User: The target is a methyltransferase domain-containing protein from the Terrabacteria group, possibly just one domain of it.

Target sequence: MTDQTPSMLDLVIELHKLLDRLGPGSVESTNRALDFVEGLGSMERVLDLGCGTGAQTMTLAERISGSITGIDLFSDFVDELNARAEKRGLSNRVRGVQGSMDKLDVELESVDLIWCEGAIDGVGFEEMLGYWSSFLKPHGYVAVTCPSWLTDNRVAEVDDFWTQAGSGLDTVAQNVDVLQKAGYVPVSTFVLPKECWTENYFAPRRAAEANLAAKYPGNETVAEFIAGNHYEEELFAAYGNLYGYVFYIGKKL

Starting 65-residue minibinder: SKREIIRALIIFSLIMYVFLLKEYGENGIAAKSIKRKIKSIYEYAKKHNIDIGDELEKIVLEILK

Structure prediction before any mutation:
Amino acid sequence: MTDQTPSMLDLVIELHKLLDRLGPGSVESTNRALDFVEGLGSMERVLDLGCGTGAQTMTLAERISGSITGIDLFSDFVDELNARAEKRGLSNRVRGVQGSMDKLDVELESVDLIWCEGAIDGVGFEEMLGYWSSFLKPHGYVAVTCPSWLTDNRVAEVDDFWTQAGSGLDTVAQNVDVLQKAGYVPVSTFVLPKECWTENYFAPRRAAEANLAAKYPGNETVAEFIAGNHYEEELFAAYGNLYGYVFYIGKKL
Amino acid sequence: SKREIIRALIIFSLIMYVFLLKEYGENGIAAKSIKRKIKSIYEYAKKHNIDIGDELEKIVLEILK
Repeated sequence: MTDQTPSMLDLVIELHKLLDRLGPGSVESTNRALDFVEGLGSMERVLDLGCGTGAQTMTLAERISGSITGIDLFSDFVDELNARAEKRGLSNRVRGVQGSMDKLDVELESVDLIWCEGAIDGVGFEEMLGYWSSFLKPHGYVAVTCPSWLTDNRVAEVDDFWTQAGSGLDTVAQNVDVLQKAGYVPVSTFVLPKECWTENYFAPRRAAEANLAAKYPGNETVAEFIAGNHYEEELFAAYGNLYGYVFYIGKKL
Repeated sequence: SKREIIRALIIFSLIMYVFLLKEYGENGIAAKSIKRKIKSIYEYAKKHNIDIGDELEKIVLEILK
């Protein structure tokens, strides 16, 4: 059984479930976004959508004493989040649940804060912001990260990469317009530092890739998966001044 | 080569979105967005003569019907 060629999905899960972060981010960027959110000390219910293994979930728990529910499609990531919460003594109020961000199982107008780092663009920025609005309390907050064009300069290779990834980029201004039209006050927007990509995701991912390659020596699917990841790293090294992750923080009226 | 890397990335993206479509459900709010992503990636592959293989192509075409 361990000699079977892994599926591409198996590789994604195996690579990421042991990483601290499953995408660009940092404790500092999560805390900076939280600094724009009022009422953290009185929040009772927070959803962390597309939570992965919960790096940002643990940072949220340091600032919020209420209930935090992480939701992710992948049970392996949810299981790891719950293990991390248990190790930190947080299981009474921080919990991962396997589920879908487009089928929230909470009452309307019951959520103080909806958080979504690095996952909304894989599902639909406009669609999810519109859908989530009805579950937020009046004056509740949403905070998401999404890859965005930072300039008007265009490079076909960057366009092609994000098109083939299914997340074609919009500008910061376009995304703020969508946020405002979805009924949120656009409280703040800021660009994540490049270290969120390089030091906090690409570098640890490279170490994990070495372990993956050693586990499946000579496997061509594994080699192609790793080569694709390295291509992304090269693209960001060349063009990371033109695009990046951007935090969008909104307040429901 | 770069072309071989791009082909692998396209195949990876399509496999992931096909899986996500099943997980979110074909009638969910996310489904329309995910189908648009599958269509866009597939059209990019066709425009650039990138062969994604018969089995994946059959699955993609059934989704896009």

How does the binder sit?

Reply: All structures and outcomes here are computed rather than measured, with each effect judged by how a model rates the interface. The binder's first helix runs from target Y231 and F225 past M8 and L9 to L73 and F74. Its connecting loop lies against target M128 and Y131, and its second helix passes target D121 to V123 and D160 to G166. I compare each design with the template, the best design so far.

User: What does the binder mutation A30L do?

Reply: A30, in the second helix, touches target D102 and makes a backbone hydrogen bond to it. The mutation is predicted to be tolerated, with no gain, so the template stays. Leucine reaches target V123 and M128, but the bond disappears and binder I29 loses M128, which may cancel the added packing.

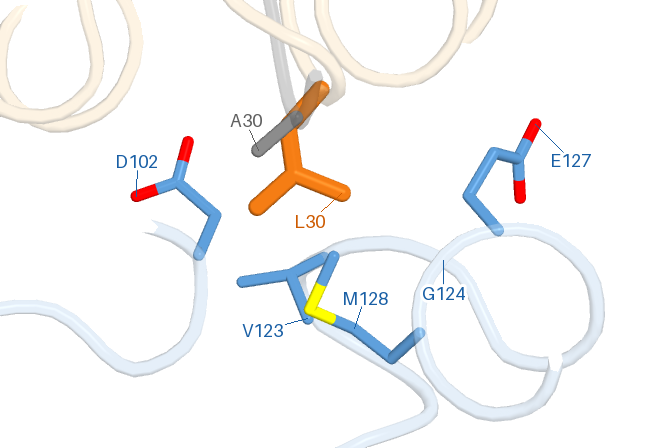
A30L beside target D102, V123 and M128, with the old side chain gray, the new one orange and target residues blue. These views use one predicted model apiece and draw its polar contacts as dashes; some don't hold up in repeat predictions, and the text doesn't count them.

User: What about L9I, F12L, F19M and I29L together?

Reply: Binder L9 rests on target G228 and Y231, F12 on target M8, V12 and F225, F19 on target L9 and F74, and I29 on target M128 and Y131. By the score, this design is level with the template. I9 adds target F161 and Q164 and L29 adds D102, while L12 loses V12 and M19 loses F74. These hydrophobic swaps seem to trade contacts evenly.

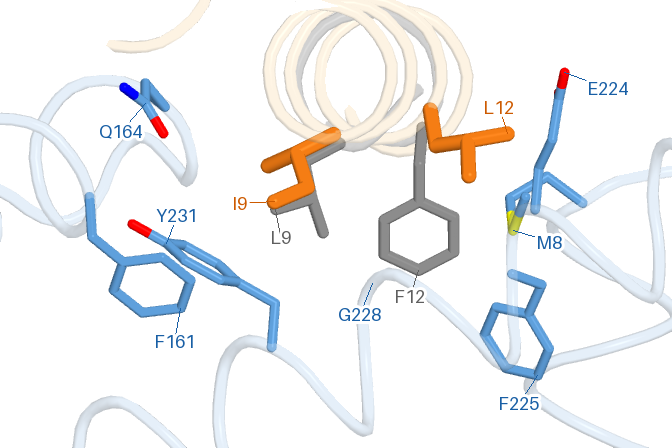
L9I and F12L among target M8, F161, F225 and Y231.

User: And S13N?

Reply: S13, in the first helix, hydrogen-bonds to the backbone of target Q164. The design is predicted to bind more tightly and becomes the template. Asparagine keeps that bond, adds another to Q164 and touches target A165, while binder S40 gains a bond to target G166. The longer polar side chain probably suits this stretch, although binder A30 loses target D102.

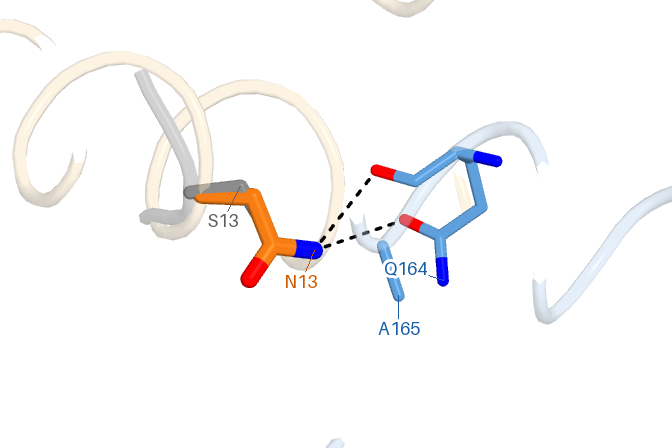
S13N next to target Q164 and A165.

User: How does I5N fare?

Reply: I5, early in the first helix, lies against target A227 and Y231. Asparagine is predicted to be damaging and is not kept. It touches only Y231, and a small polar group is probably a poor cover for this nonpolar patch.

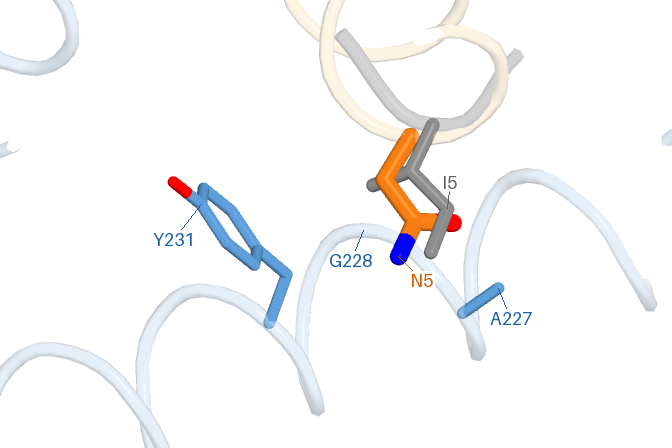
I5N near target A227, G228 and Y231.

User: What happens with F12L alone?

Reply: F12 contacts target M8, V12 and F225. Predicted binding is essentially unchanged, as is the template. Leucine gives up V12 but holds the other two, suggesting that an aromatic ring is optional here.

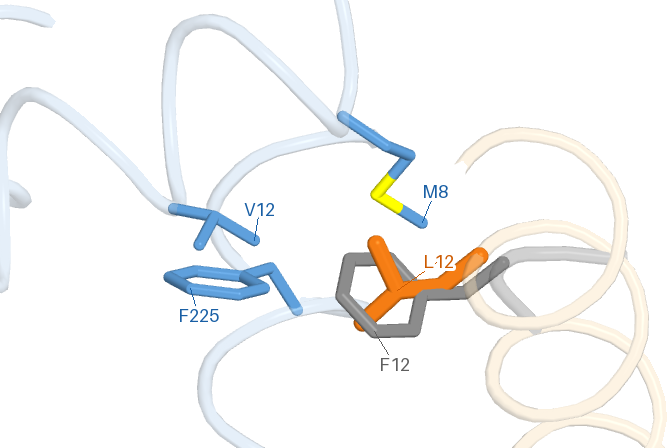
F12L facing target M8, V12 and F225.

User: Suppose we combine K2E, I10V, F12Q and M16H?

Reply: K2 forms a salt bridge with target E157 and touches Y231. I10 meets target Q164, F12 the patch just described, and M16 target L9. The model finds this design about as likely to bind as the template, which stays. E2 brings like charges together but hydrogen-bonds to Y231, and V10 makes a backbone bond to Q164. Q12 keeps M8 and F225, while H16 only grazes target L9. The new bonds may offset the losses.

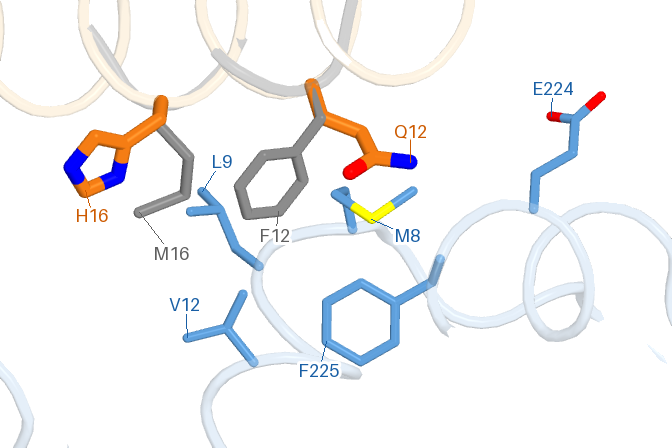
F12Q and M16H by target M8, L9, V12 and F225.

User: What about I29L by itself?

Reply: I29 sits in the loop, against target M128 and Y131. The swap is predicted to be tolerated, without displacing the template. Leucine keeps both contacts and adds a backbone bond to target D102, so either hydrophobic shape appears to fit.

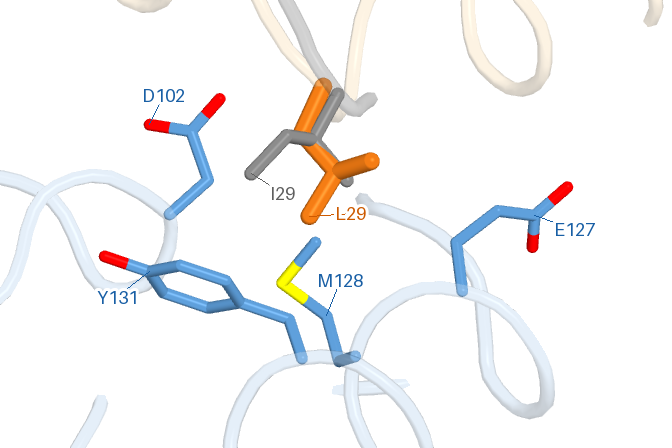
I29L alongside target D102, M128 and Y131.

User: What does Y17F do?

Reply: Y17, in the first helix, lies on target G122 and G166 and hydrogen-bonds to the backbone of A165. The design ties with the template by the score and is set aside. Phenylalanine retains only G122, which suggests that the hydroxyl and its bond contribute little.

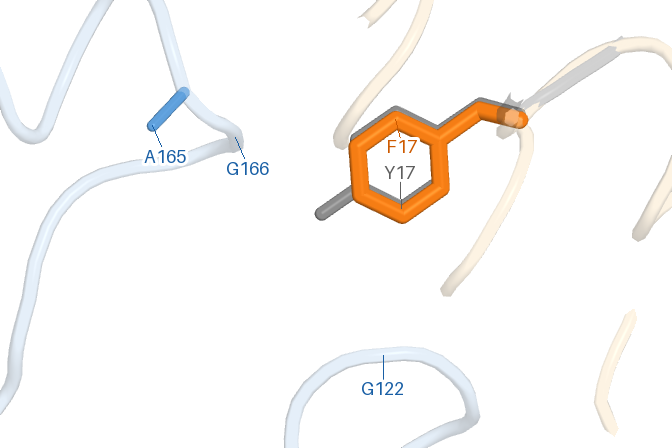
Y17F with target G122, A165 and G166.

User: How about I5Y, M16L, Y24H and K37E?

Reply: I5 covers target A227 and Y231, and M16 target L9. Y24 contacts target L73, S100 to K103 and V123, while K37 bonds to the backbone of target D121 and lies over G122 and G166. This design is predicted to bind far more weakly and is dropped.

Y5 keeps both contacts, but L16 hardly reaches target L9. H24 gains bonds to S100 and D102 while losing M101 and V123, and E37 abandons D121 and G122 for S167. Binder N13 also loses its bond to the Q164 backbone. Lost packing or the charge reversal near acidic D121 could be responsible, but no mutation is isolated.

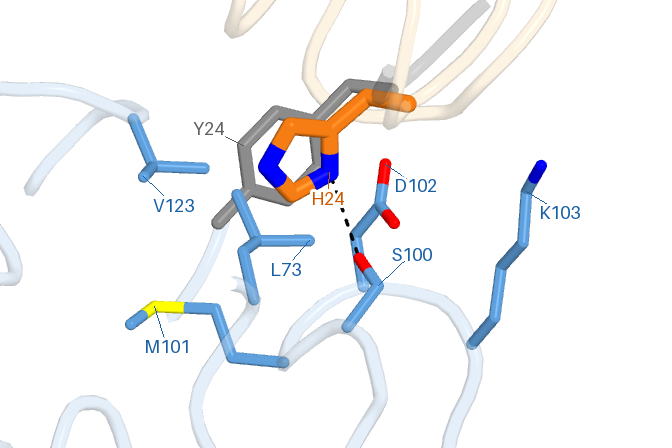
Y24H amid target L73, S100, M101, D102 and V123.

User: And Y17L?

Reply: The template's Y17 still spans target G122, A165 and G166. With leucine, the design is less likely to bind, by the model, and is not kept. L17 only brushes G122, and binder S40 loses its bond to G166. Since phenylalanine is tolerated, the likely need is a flat ring that can lie against the backbone exposed at glycine.

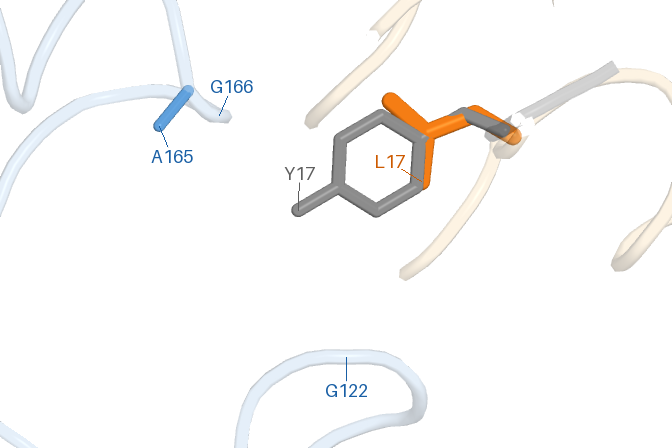
L17 replacing Y17 (Y17L) near target G122, A165 and G166.

User: What comes of L9H, I15V, L20Y and I29L?

Reply: Binder L9 sits against target Q164, G228 and Y231. I15 grazes target M8, L20 grazes target L73 and G122, and I29 rests on target M128 and Y131. The design is far inferior by the score, so the template stands. The model cannot place it confidently, leaving no new contacts to interpret. I29L is tolerated alone, so suspicion falls on the others, perhaps a poorly fitting histidine or a crowded tyrosine.

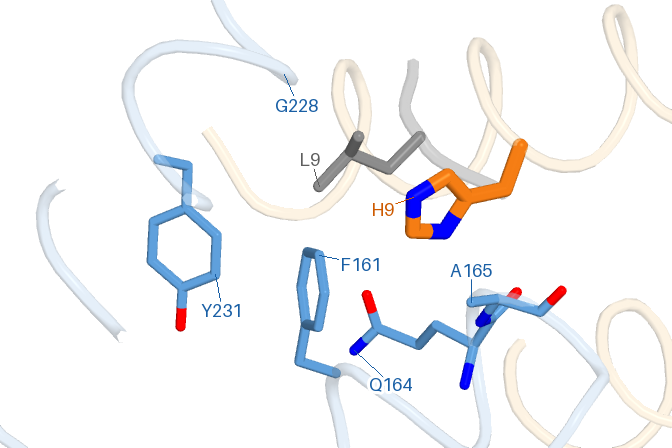
L9H with target Q164, G228 and Y231.

User: What about A8F, F19R, E23M and S40T?

Reply: A8 touches target E224, F19 target L9 and F74, and E23 target L73. S40 bonds to the backbone of target G166 and touches S167. The combination is predicted to be advantageous and becomes the template.

F8 now reaches target M8 and F225 as well, and M23 spans L73 and F74. R19 keeps only target L9, and T40 rests on G166 without the bond. Binder I29 and A30 gain backbone bonds to target D102, while N13 keeps only its bond to the Q164 backbone. Fuller hydrophobic coverage is a plausible cause, though no one mutation can be credited.

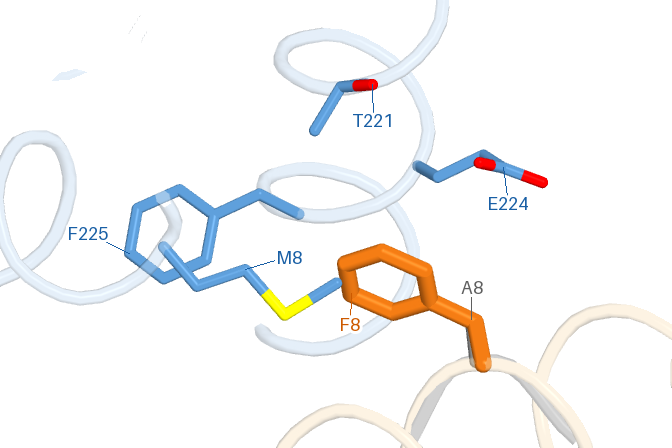
A8F beside target M8, E224 and F225.

User: On that template, what do L9S, I10T, K37Y and Y44H do?

Reply: Binder L9 contacts target G228 and Y231, and I10 target Q164. K37 reaches target D121, G122, G166 and S167, and Y44 lies along target D160, T163 and Q164. Predicted binding holds steady, and the template stays. S9 and T10 make only glancing contact, Y37 preserves the D121 backbone bond, and H44 bonds to D160 while leaving Q164. Binder F8 gains target T221 and binder S33 bonds to target E127, possibly compensating.

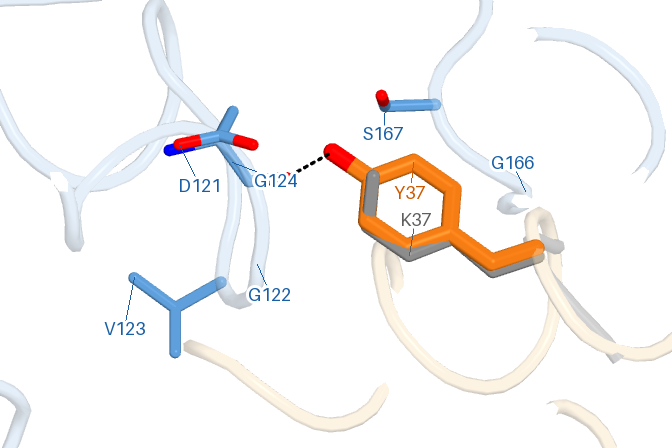
K37Y near target D121, G122, G166 and S167.

User: And Y44E?

Reply: Y44, in the second helix, touches target D160, T163 and Q164, hydrogen-bonding to Q164. Glutamate is predicted to be tolerated but brings no gain, so it is not adopted. It keeps T163 and the Q164 bond, which may make up for placing a negative charge near D160.

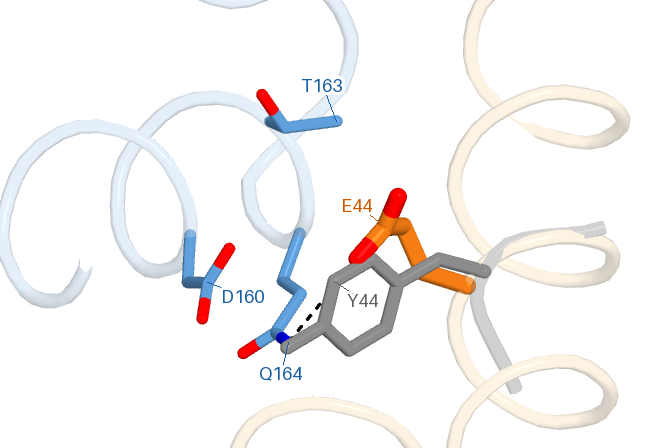
Y44E by target D160, T163 and Q164.

User: How do I11W, N13L, R19H and Y44R fare?

Reply: I11 skims target M8, N13 bonds to the backbone of target Q164, R19 touches target L9, and Y44 has the contacts just given. This design is predicted to bind more weakly and is discarded. W11 packs against M8 while binder F8 loses it, L13 touches Q164 and A165 without a bond, and H19 scarcely meets target L9. R44 forms a salt bridge with D160. Losing the polar side chain at 13 is one possible cause among several.

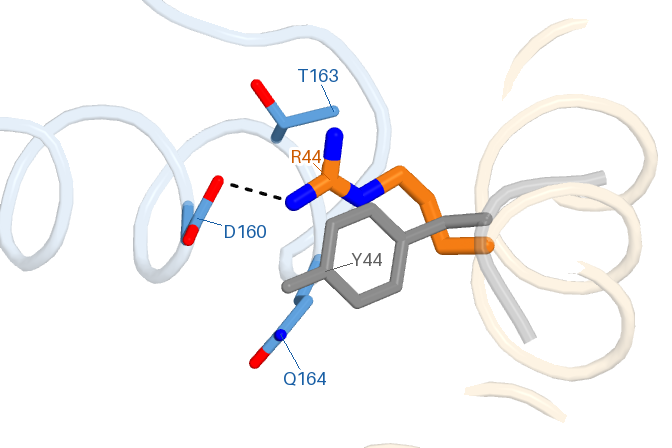
Y44R facing target D160, T163 and Q164.

User: What about I10L, A30S, I34M and I41L?

Reply: I10 touches target Q164, A30 contacts target D102, I34 grazes target G122, and I41 covers target Q164 to G166. The result is inferior by the score, leaving the template in place. S30 adds a bond to D102 and M34 reaches target V123, but L10 draws back from Q164 and L41 loses A165. Binder I29 also loses target M128 and its D102 bond. The poorer fit may outweigh the additions.

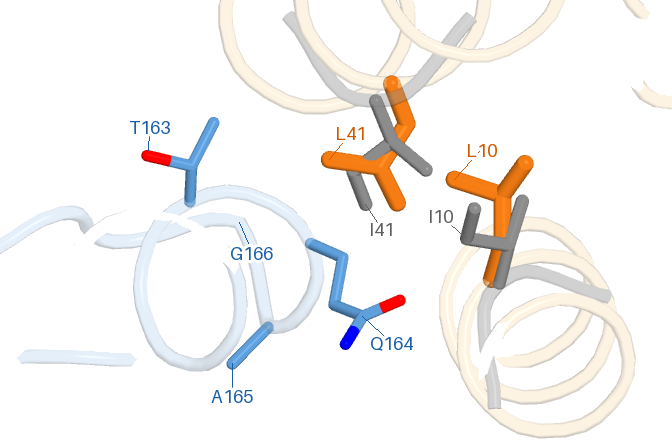
I41L and I10L around target Q164, A165 and G166.

User: And I10V, R19N, I29Q and Y44H?

Reply: I10 meets target Q164, R19 target L9, I29 target D102, M128 and Y131, and Y44 target D160, T163 and Q164. By the model, the design is neither more nor less likely to bind, so the template remains. V10 and H44 preserve the packing, N19 nearly loses target L9, and Q29 gives up only M128. Enough of the interface apparently survives.

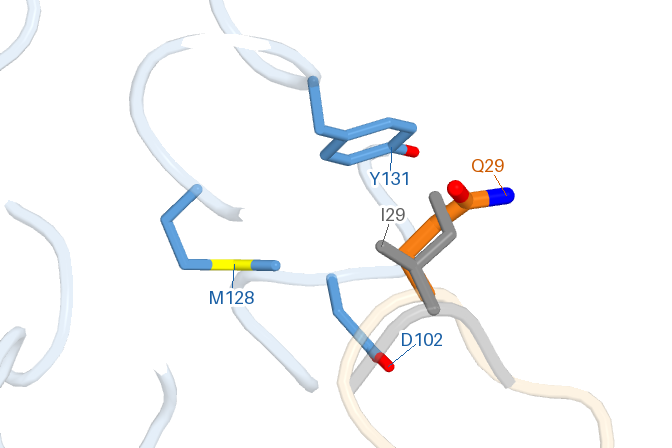
I29Q beside target D102, M128 and Y131.

User: What does G28S do?

Reply: G28, in the loop, lightly brushes target D102 and K103. Serine is predicted to be neutral and is not carried forward. It hydrogen-bonds to D102, but binder Y24 loses its backbone bond to K103, perhaps an even exchange.

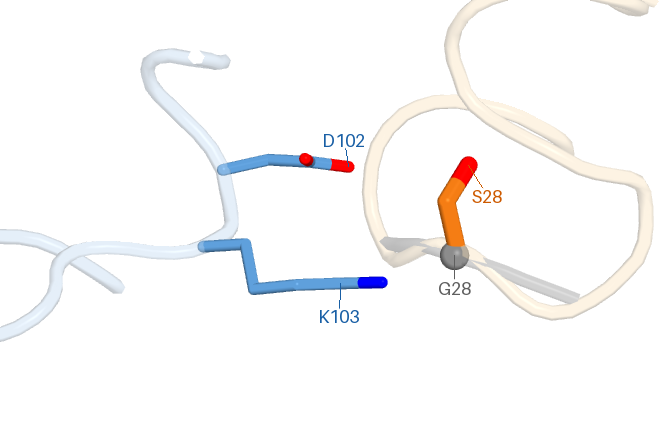
G28S next to target D102 and K103.

User: Which design is best overall?

Reply: It is the template carrying A8F, S13N, F19R, E23M and S40T. It is predicted to bind far more tightly than the starting design, and its interface is modelled with confidence.

Its sequence: SKREIIRFLIIFNLIMYVRLLKMYGENGIAAKSIKRKIKTIYEYAKKHNIDIGDELEKIVLEILK

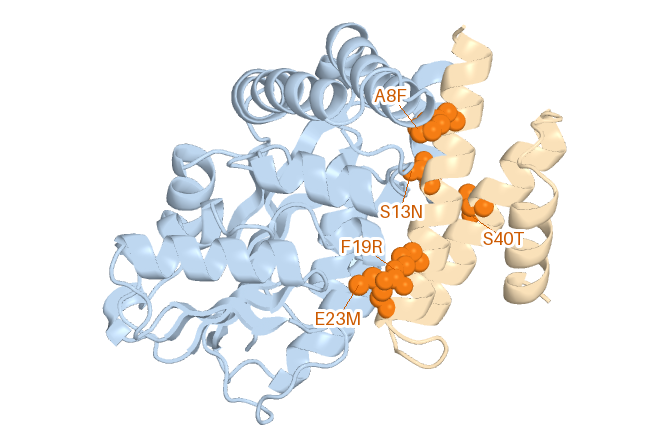
The whole final complex, with the target pale blue, the binder pale orange and side chains that differ from the start as orange spheres.

User: So what does this target want from a binder?

Reply: The predictions favor hydrophobic coverage with well-placed backbone bonds. The clearest preferences, from single mutations, are nonpolar I5 against target A227 and Y231, asparagine at 13 by target Q164, and an aromatic ring at 17 near target G122.

Evidence from combinations also favors F8 against target M8 and F225, M23 over target L73 and F74, and keeping Y24 by target V123, I41 along target Q164 to G166, and a residue at 37 that bonds to the target D121 backbone. Binder positions 12, 29 and 44 accept varied side chains.

The predictions argue against asparagine at 5 and leucine at 17. Histidine at 9 or 24, leucine at 13, tyrosine at 20 and glutamate at 37 are suspect, but appear only in combinations. An added hydrogen bond or salt bridge does not reliably improve predicted binding, so avoid giving up existing contacts to gain one.